The binder covers a surface of FliW, a flagellar assembly factor from Nitrospirota, that includes an exposed strand edge and a neighbouring stretch of strands, loops and short helices. The starting design, a 65-residue minibinder, meets it with one strand and three helices. All structures and binding effects described here are computed predictions, not measurements.

Target sequence: MQLDTSRFGVLDIPEDSLLVFSSGLIGFSDYTKFVLLEGSAGLSYQWLQSVDDGNLAFVVVEPGLIKPNYEIRIQDDALREIAYQAGDTIGVLAIVTIPRGHPEKATVNLQGPLVLNVTKRKGKQIILNESYPLRYPLRSSQEEAVHNPAEPSPAAVHL

Starting binder: MEIIIKYNWTDELFKRYILLMMLLYFEFGGGDYEVYKAFKKIFDSLNTKEELEEFFKLFLDYFSQ

Co-folded model of the target and the binder:
């Protein structure tokens, strides 16, 4: 399908690339259909582009890039909403806010991550408890990333 | 039922983090695309943590001027 976007012009969106957020996003509950668009360097950040409104897109990143020991628990009600079944692949993204002209002040929402069932192409924004930072600075996390040497591990699945 | 997602830092994630910061500065900070291409060319050639740390320091110094 074709989508006229304010940032990327007219895009051809494969229908099998759509992501469905049945409850929308916080503050955007009426926007349920999205597509992930890669940034110029692949997997460093992506755009979560609304299909319902070409003027609405969010910068998203894998939160582990920013906070090395980031850990979340995905409860049963969220897993049911994204139609999770054993064997499905789960991804996690977090929304980045970038003040205009001030990328050094960019923050990521670690309290409201996006949980994706990559296999079923369904997602949900979950809300974690108040101990998770809502506006975590991207820049200050550099020192934590450099000084926490650990090998990558696959996401743990607990059924 | 619950699923636990846990992340651990690696040198590969550090390289991806530097790329993210470069892209944010140039995409959202009004950077010159020719300057970005020059930084990206050097960045792509880097293989060690020490090279990446030195590169990132130089990159941040460039944008602090």
């Amino acid at each position: 399908m074709q989508l006229d976007t304010s940032r990327f012009g007219v895009l051809d969106i494969p229908e099998d690339s759509l992501l469905v957020f049945s409850s929308g996003l916080i503050g955007f509950s009426d926007y349920t259909k999205f597509v992930l668009l890669e940034g110029s360097a692949g997997l460093s950040y992506q755009w979560l582009q609304s299909v319902d409104d070409g003027n609405l897109a969010f910068v998203v990143v894998e939160p582990g890039l920013i906070k090395p020991n980031y850990e979340i628990r995905i409860q049963d009600d969220a897993l049911r909403e994204i139609a999770y079944q054993a064997g499905d692949t789960i991804g996690v993204l977090a929304i980045v806010t970038i003040p205009r002209g001030h990328p050094e002040k960019a923050t990521v929402n670690l309290q409201g991550p996006l949980v994706l069932n990559v296999t079923k192409r369904k997602g949900k924004q979950i809300i974690l408890n108040e101990s998770y930072p809502l506006r975590y600075p991207l820049r200050s996390s550099q020192e934590e990333a450099v000084h926490n040497p650990a090998e990558p591990s696959p996401a743990a699945v607990h059924l | 039922m619950e699923i636990i997602i846990k992340y651990n830092w690696t040198d590969e994630l550090f390289k991806r983090y530097i790329l993210l910061m470069m892209l944010l500065y140039f995409e959202f900070g009004g950077g010159d695309y020719e300057v970005y291409k020059a930084f990206k060319k050097i960045f792509d050639s880097l293989n060690t943590k020490e090279e990446l740390e030195e590169f990132f320091k130089l990159f941040l110094d460039y944008f602090s001027q």

Each variant is built on, and compared with, the best design so far, called the incumbent. Changes are always in the binder, and target residues are marked as FliW's.

## Variant 1

What follows from Ile3→Phe and Ile4→Asp in the strand, with helical Glu27→Arg and Phe56→His?

Result: The set is predicted to be deleterious, and no reliable complex emerges. In the incumbent, Ile3 pairs with the backbone of FliW Ile74 and rests against its Leu79 and Tyr84. Added bulk there, or aspartate's poor fit to strands, may disrupt the pairing, though four changes obscure the cause.

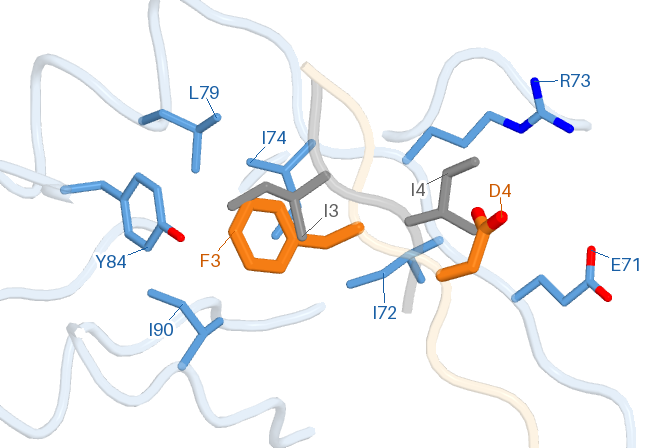
Ile3→Phe and Ile4→Asp near FliW Glu71, Arg73, Ile74 and Tyr84, with old side chains gray, new ones orange and target residues blue. The close-ups each come from a single predicted structure, whose polar contacts are dashed; the text follows the consensus of the predictions, so the two can differ.

## Variant 2

How does Lys6→Asp in the strand fare with Leu20→Met and Leu23→Met in the first helix?

Result: The predicted effect is deleterious, leaving the binder's placement uncertain. Leu20 normally nestles against FliW Ser44, Tyr45 and Val61, where flexible methionine may fit less well. Asp6 could also be repelled by FliW Glu71, which the lysine touches.

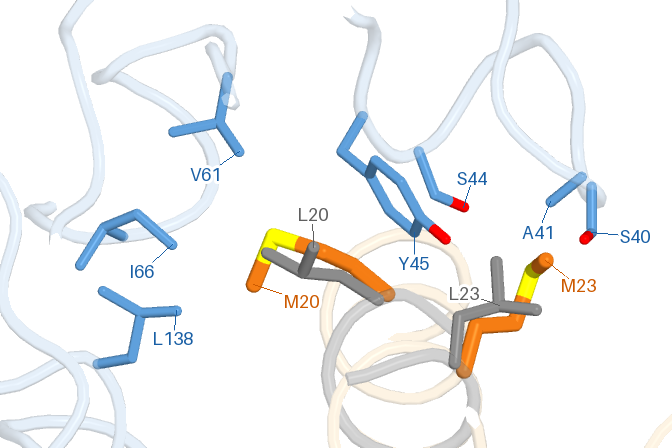
Leu20→Met and Leu23→Met beside FliW Ala41, Ser44, Tyr45 and Val61.

## Variant 3

What do Leu13→Ile and Leu20→Gln do in the first helix?

Result: They are predicted to be deleterious, again without a dependable pose. Leu13 lies against FliW Leu65, and isoleucine retains its nonpolar character. The likelier culprit is glutamine, which brings a polar amide to Leu20's largely hydrophobic site.

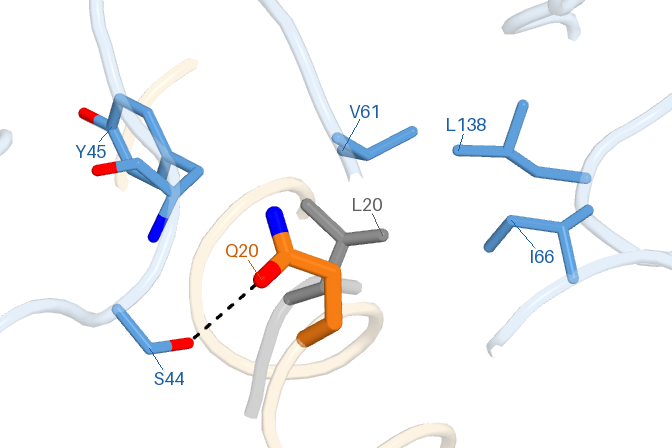
Leu20→Gln near FliW Ser44, Tyr45 and Val61.

## Variant 4

What happens with Asn8→Tyr, just past the strand, and helical Leu23→Ala?

Result: This pair is predicted to be beneficial and becomes the incumbent. Position 8 trades a hydrogen bond to FliW Ser153 for packing against its Glu151. Ala23 still touches FliW Tyr45 but no longer its Ala41. The smaller residue may let the helix settle, since Tyr17 gains contact with FliW Leu138 and Phe28 with FliW Val59.

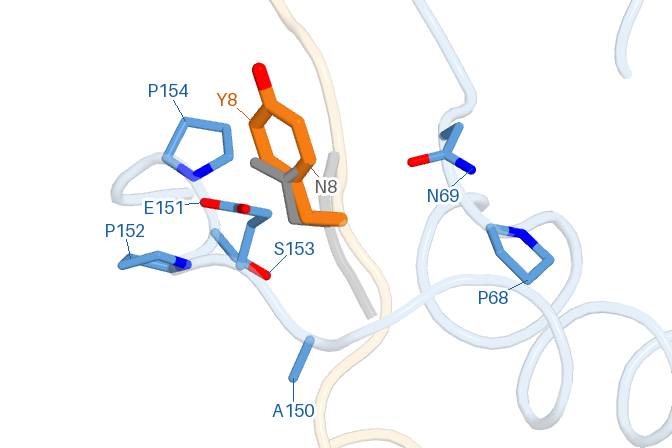
Asn8→Tyr beside FliW Glu151, Pro152 and Ser153.

## Variant 5

How do Glu27→Phe and Phe28→Leu, late in the first helix, compare?

Result: They are predicted to be neutral, so the incumbent stays. Phe27 replaces a hydrogen bond to FliW Ser40 with packing on that residue and FliW Leu43. Leu28 keeps phenylalanine's partners, FliW Trp47, Val59 and Ile98, and adds Tyr45, suggesting that this hydrophobic patch does not require a ring.

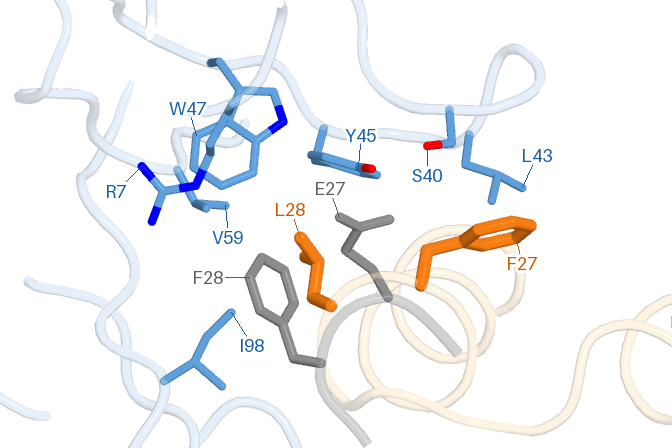
Glu27→Phe and Phe28→Leu among FliW Ser40, Leu43, Trp47 and Ile98.

## Variant 6

What comes of Glu2→Asp in the opening loop and Leu24→Tyr in the first helix?

Result: A deleterious effect is predicted. Asp2 keeps the salt bridge to FliW Arg73. Tyr24 leaves FliW Tyr45 and reaches its Ile98, Pro103, Ala106 and Leu138, while Tyr17 and Tyr25 lose their packing on FliW Leu138 and Pro103, respectively. The larger ring may be displacing its neighbours.

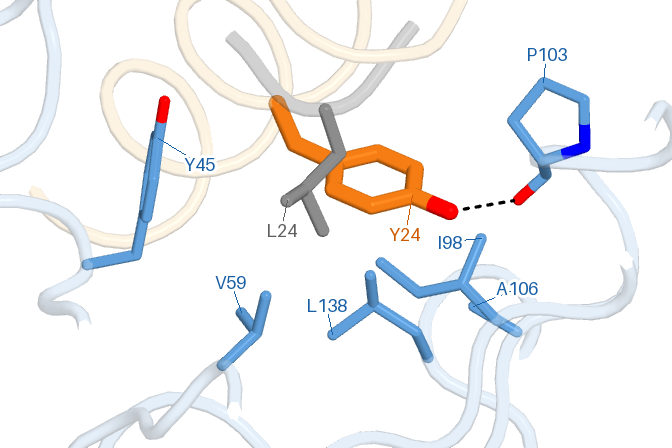
Leu24→Tyr near FliW Tyr45, Ile98, Pro103 and Leu138.

## Variant 7

What is the effect of Phe28→Asp with Tyr36→Asn in the second helix?

Result: The pair is predicted to be strongly deleterious. Asp28 retains FliW Ile98 but loses its Trp47 and Val59, and Asn36 lets go of FliW Ala41. Putting a carboxylate against a hydrophobic patch is the probable cost.

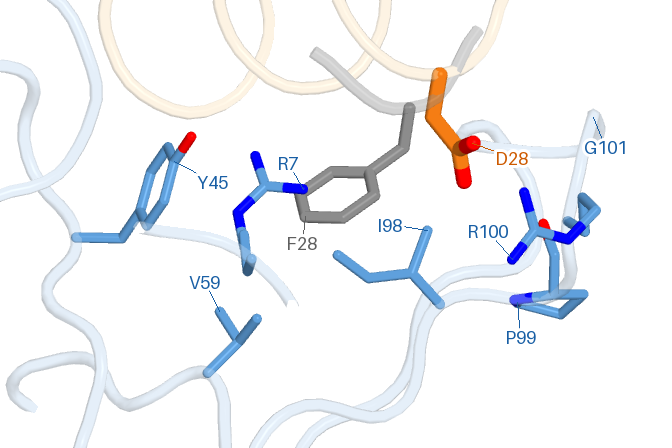
Phe28→Asp near FliW Tyr45, Val59 and Ile98.

## Variant 8

How does Tyr7→Phe in the strand perform with helical Phe14→Tyr and Leu60→Tyr?

Result: The prediction is neutral, and none is kept. Phe7 preserves the backbone bonds to FliW Asn69 and Tyr70, while its ring exchanges FliW Ala156 for Pro63 and Val92. Tyr14 makes no lasting contact, and Tyr60 lies against FliW Arg139 as leucine does.

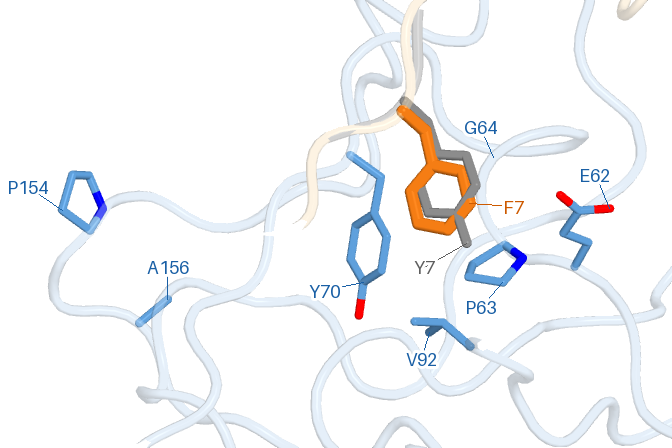
Tyr7→Phe among FliW Pro63, Gly64, Tyr70 and Val92.

## Variant 9

What if Tyr7→Phe accompanies Phe63→Tyr in the third helix?

Result: This combination is also predicted to be neutral and is set aside. Phe7 makes the same contacts as in variant 8, and neither ring at position 63 steadily touches FliW. The hydroxyl at position 7 appears dispensable.

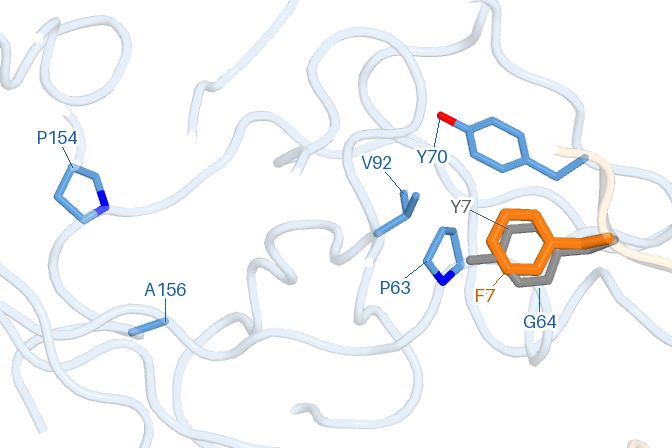
Tyr7→Phe beside FliW Gly64, Tyr70, Val92 and Ala156.

## Variant 10

How do Leu24→Trp and Phe28→Val fare in the first helix?

Result: They are predicted to be strongly deleterious, with no trustworthy pose. Tryptophan may crowd Leu24's place beside FliW Tyr45, echoing variant 6. Valine, shorter than phenylalanine or leucine, may fall short of FliW Trp47 and Val59.

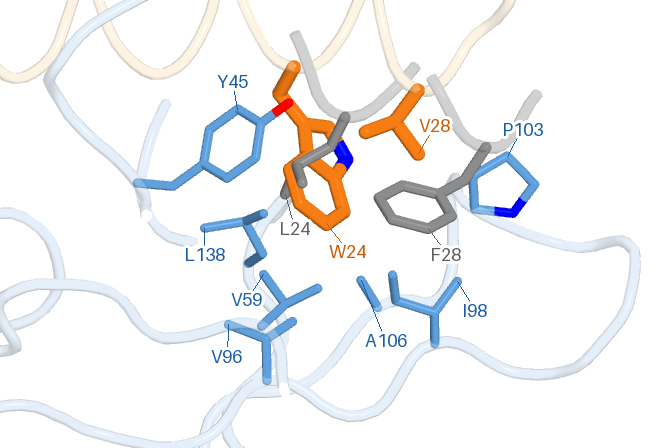
Leu24→Trp and Phe28→Val near FliW Tyr45, Val59, Ile98 and Pro103.

## Variant 11

What does Tyr7→Phe do alongside Leu19→Phe in the first helix?

Result: A neutral effect is predicted, and the incumbent stands. Phe7 again reaches FliW Val92. Phe19 keeps leucine's contact with FliW Ser44 and extends to its Ala41, without evident advantage.

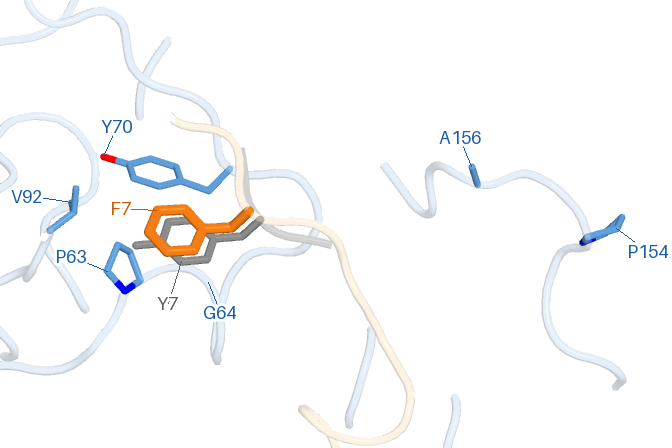
Tyr7→Phe near FliW Pro63, Tyr70 and Val92.

## Variant 12

What follows from the helical changes Leu13→Val, Leu19→Phe and Leu60→Tyr?

Result: Predicted to be beneficial, all three enter the incumbent. Val13 still touches FliW Leu65, Phe19 adds FliW Ala41, and Tyr60 stays on FliW Arg139. Trp9 newly reaches FliW Leu65 and Ile66, perhaps using room freed by valine. The other two changes have appeared in neutral variants, which hints at Val13 without isolating it.

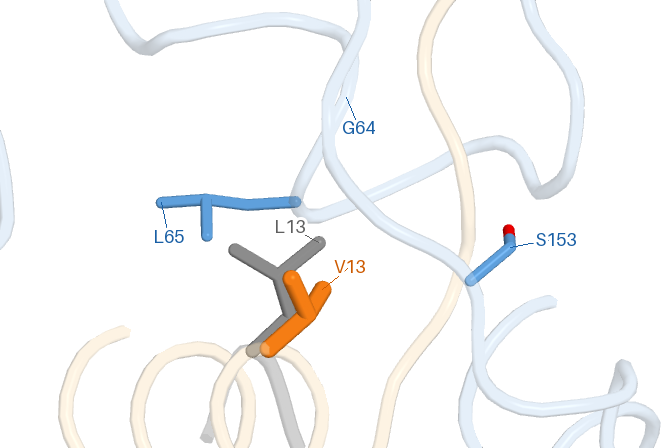
Leu13→Val beside FliW Gly64, Leu65 and Ser153.

## Variant 13

How does Tyr7→Phe fare with helical Phe26→Lys and Leu52→Met, plus Gly31→Val in a loop?

Result: The four are predicted to be beneficial and are carried forward. Phe7 adds contact with FliW Val92, Lys26 only grazes FliW Ser40, and positions 31 and 52 make no steady contact. Given Phe7's earlier neutral showings, the contacts do not explain the gain.

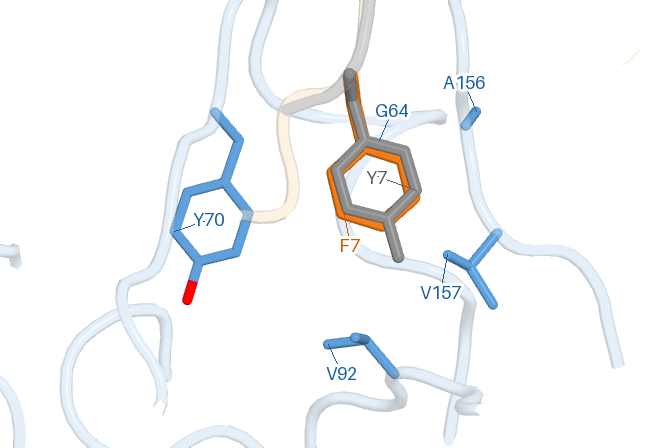
Tyr7→Phe with FliW Gly64, Tyr70 and Val92.

## Variant 14

What happens when Phe7→Leu joins Leu20→Glu and Phe28→Leu?

Result: The variant is predicted to be strongly deleterious, and its pose is unresolved. Leu28 is tolerated in variant 5, so suspicion falls on the others. Glu20 would put a charge against FliW Tyr45 and Val61, and Leu7 removes the ring lying on FliW Gly64 and Tyr70.

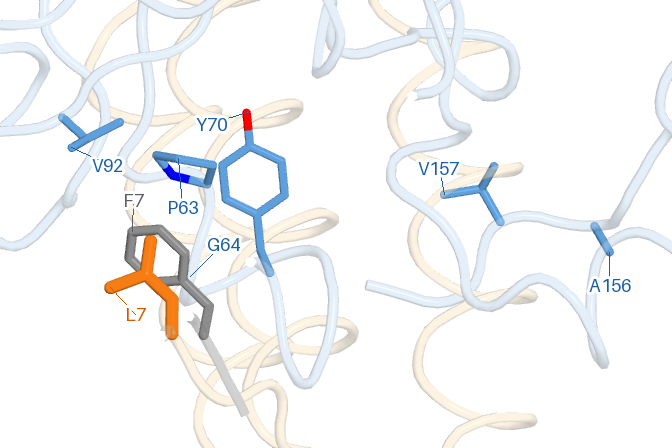
Phe7→Leu near FliW Gly64, Tyr70 and Val92.

## Variant 15

What do Trp9→Tyr in the loop and helical Tyr17→Gln and Glu53→Trp bring?

Result: Their predicted effect is strongly deleterious. Tyr9 keeps only FliW Pro68 from tryptophan's broad footprint. Gln17 shifts to FliW Leu65, giving up packing on its Ile66, Leu138 and Ser141 and a hydrogen bond to the Leu138 backbone. Trp53 reaches FliW Gln142 as Phe56 loses it. Tyr17's combined packing and bonding may be hard to replace.

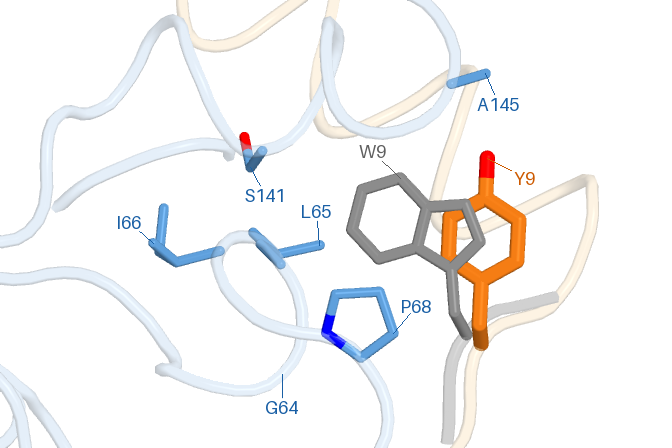
Trp9→Tyr near FliW Leu65, Ile66, Pro68 and Ala145.

## Variant 16

How do Thr10→Ser in the loop and Ser64→Asp in the third helix compare?

Result: The pair is predicted to be beneficial, giving a new incumbent. Position 10 only brushes FliW either way. Asp64 forms a salt bridge with FliW Arg139, which also gains a hydrogen bond from Tyr25 while losing one from Tyr60. The charge pairing plausibly accounts for the gain.

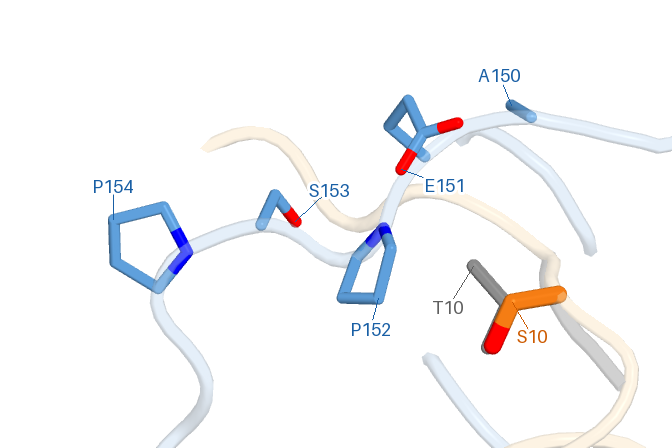
Thr10→Ser beside FliW Ala150, Glu151 and Pro152.

## Variant 17

What comes of Ile5→Glu in the strand with Glu27→Leu in the first helix?

Result: Together they are predicted to be strongly deleterious. Glu5 keeps the backbone pairing with FliW Ile72 but loses its Ile74 and sets a charge against its Ile90 and Val92. Leu27 forfeits a salt bridge to FliW Arg7 and hydrogen bonds to its Ser40 and Tyr45. Since variant 5 tolerates a nonpolar residue at 27, Glu5 seems the larger problem.

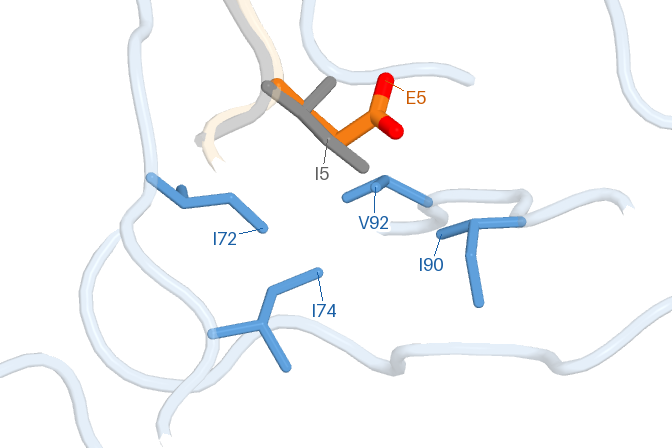
Ile5→Glu among FliW Ile72, Ile74, Ile90 and Val92.

## Variant 18

What is the effect of Trp9→Glu in the loop and Glu54→Lys in the third helix?

Result: They are predicted to be neutral and are not kept. Glu9 retains FliW Pro68, loses its Ala145 and Pro149, and gains a hydrogen bond to its Asn69. Position 54 makes no steady contact. Tryptophan thus seems replaceable, pointing toward the changes at 17 or 53 in variant 15.

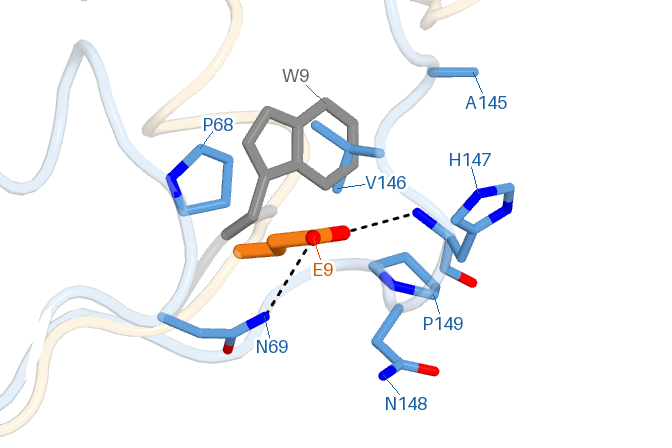
Trp9→Glu near FliW Pro68, Asn69, Ala145 and Pro149.

## The final design

The best design is variant 16, which also inherits the changes of variants 4, 12 and 13. It is predicted to be far better than the start, with a confidently modelled interface.

Final binder: MEIIIKFYWSDEVFKRYIFLMMALYKEFGGVDYEVYKAFKKIFDSLNTKEEMEEFFKLFYDYFDQ

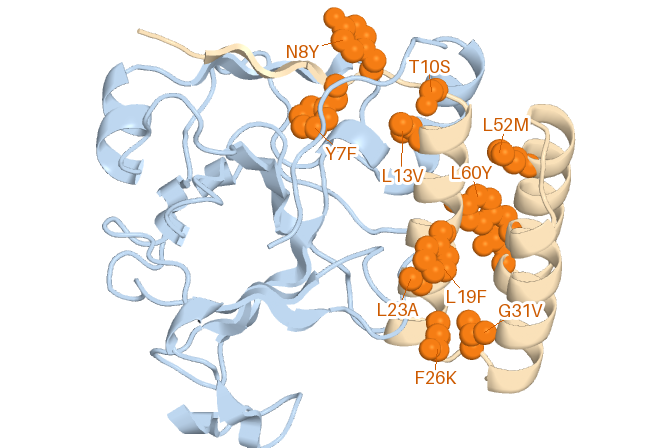
The final complex, with FliW pale blue, the binder pale orange and side chains that differ from the start as orange spheres.

## What FliW wants from a binder

The predictions favor a strand paired with FliW's edge from Asn69 to Asp76, with hydrophobic Ile3 and Ile5 and an aromatic ring at position 7. Along the first helix they favor Tyr17 against FliW Ile66 and Leu138, leucines at 20 and 24 beside FliW Tyr45, and phenylalanine or leucine at 28 against FliW Trp47, Val59 and Ile98. Smaller nonpolar residues suit positions 13 and 23, while position 9 is more permissive.

Charges do best in the models when paired: Glu2 with FliW Arg73, Arg16 with FliW Glu62, Glu27 with FliW Arg7, and Asp64 with FliW Arg139. The predictions discourage acidic residues at 5, 20 and 28, large rings at 24, and each replacement tried for Leu20. Because every variant combines changes, these preferences for individual positions remain inferences.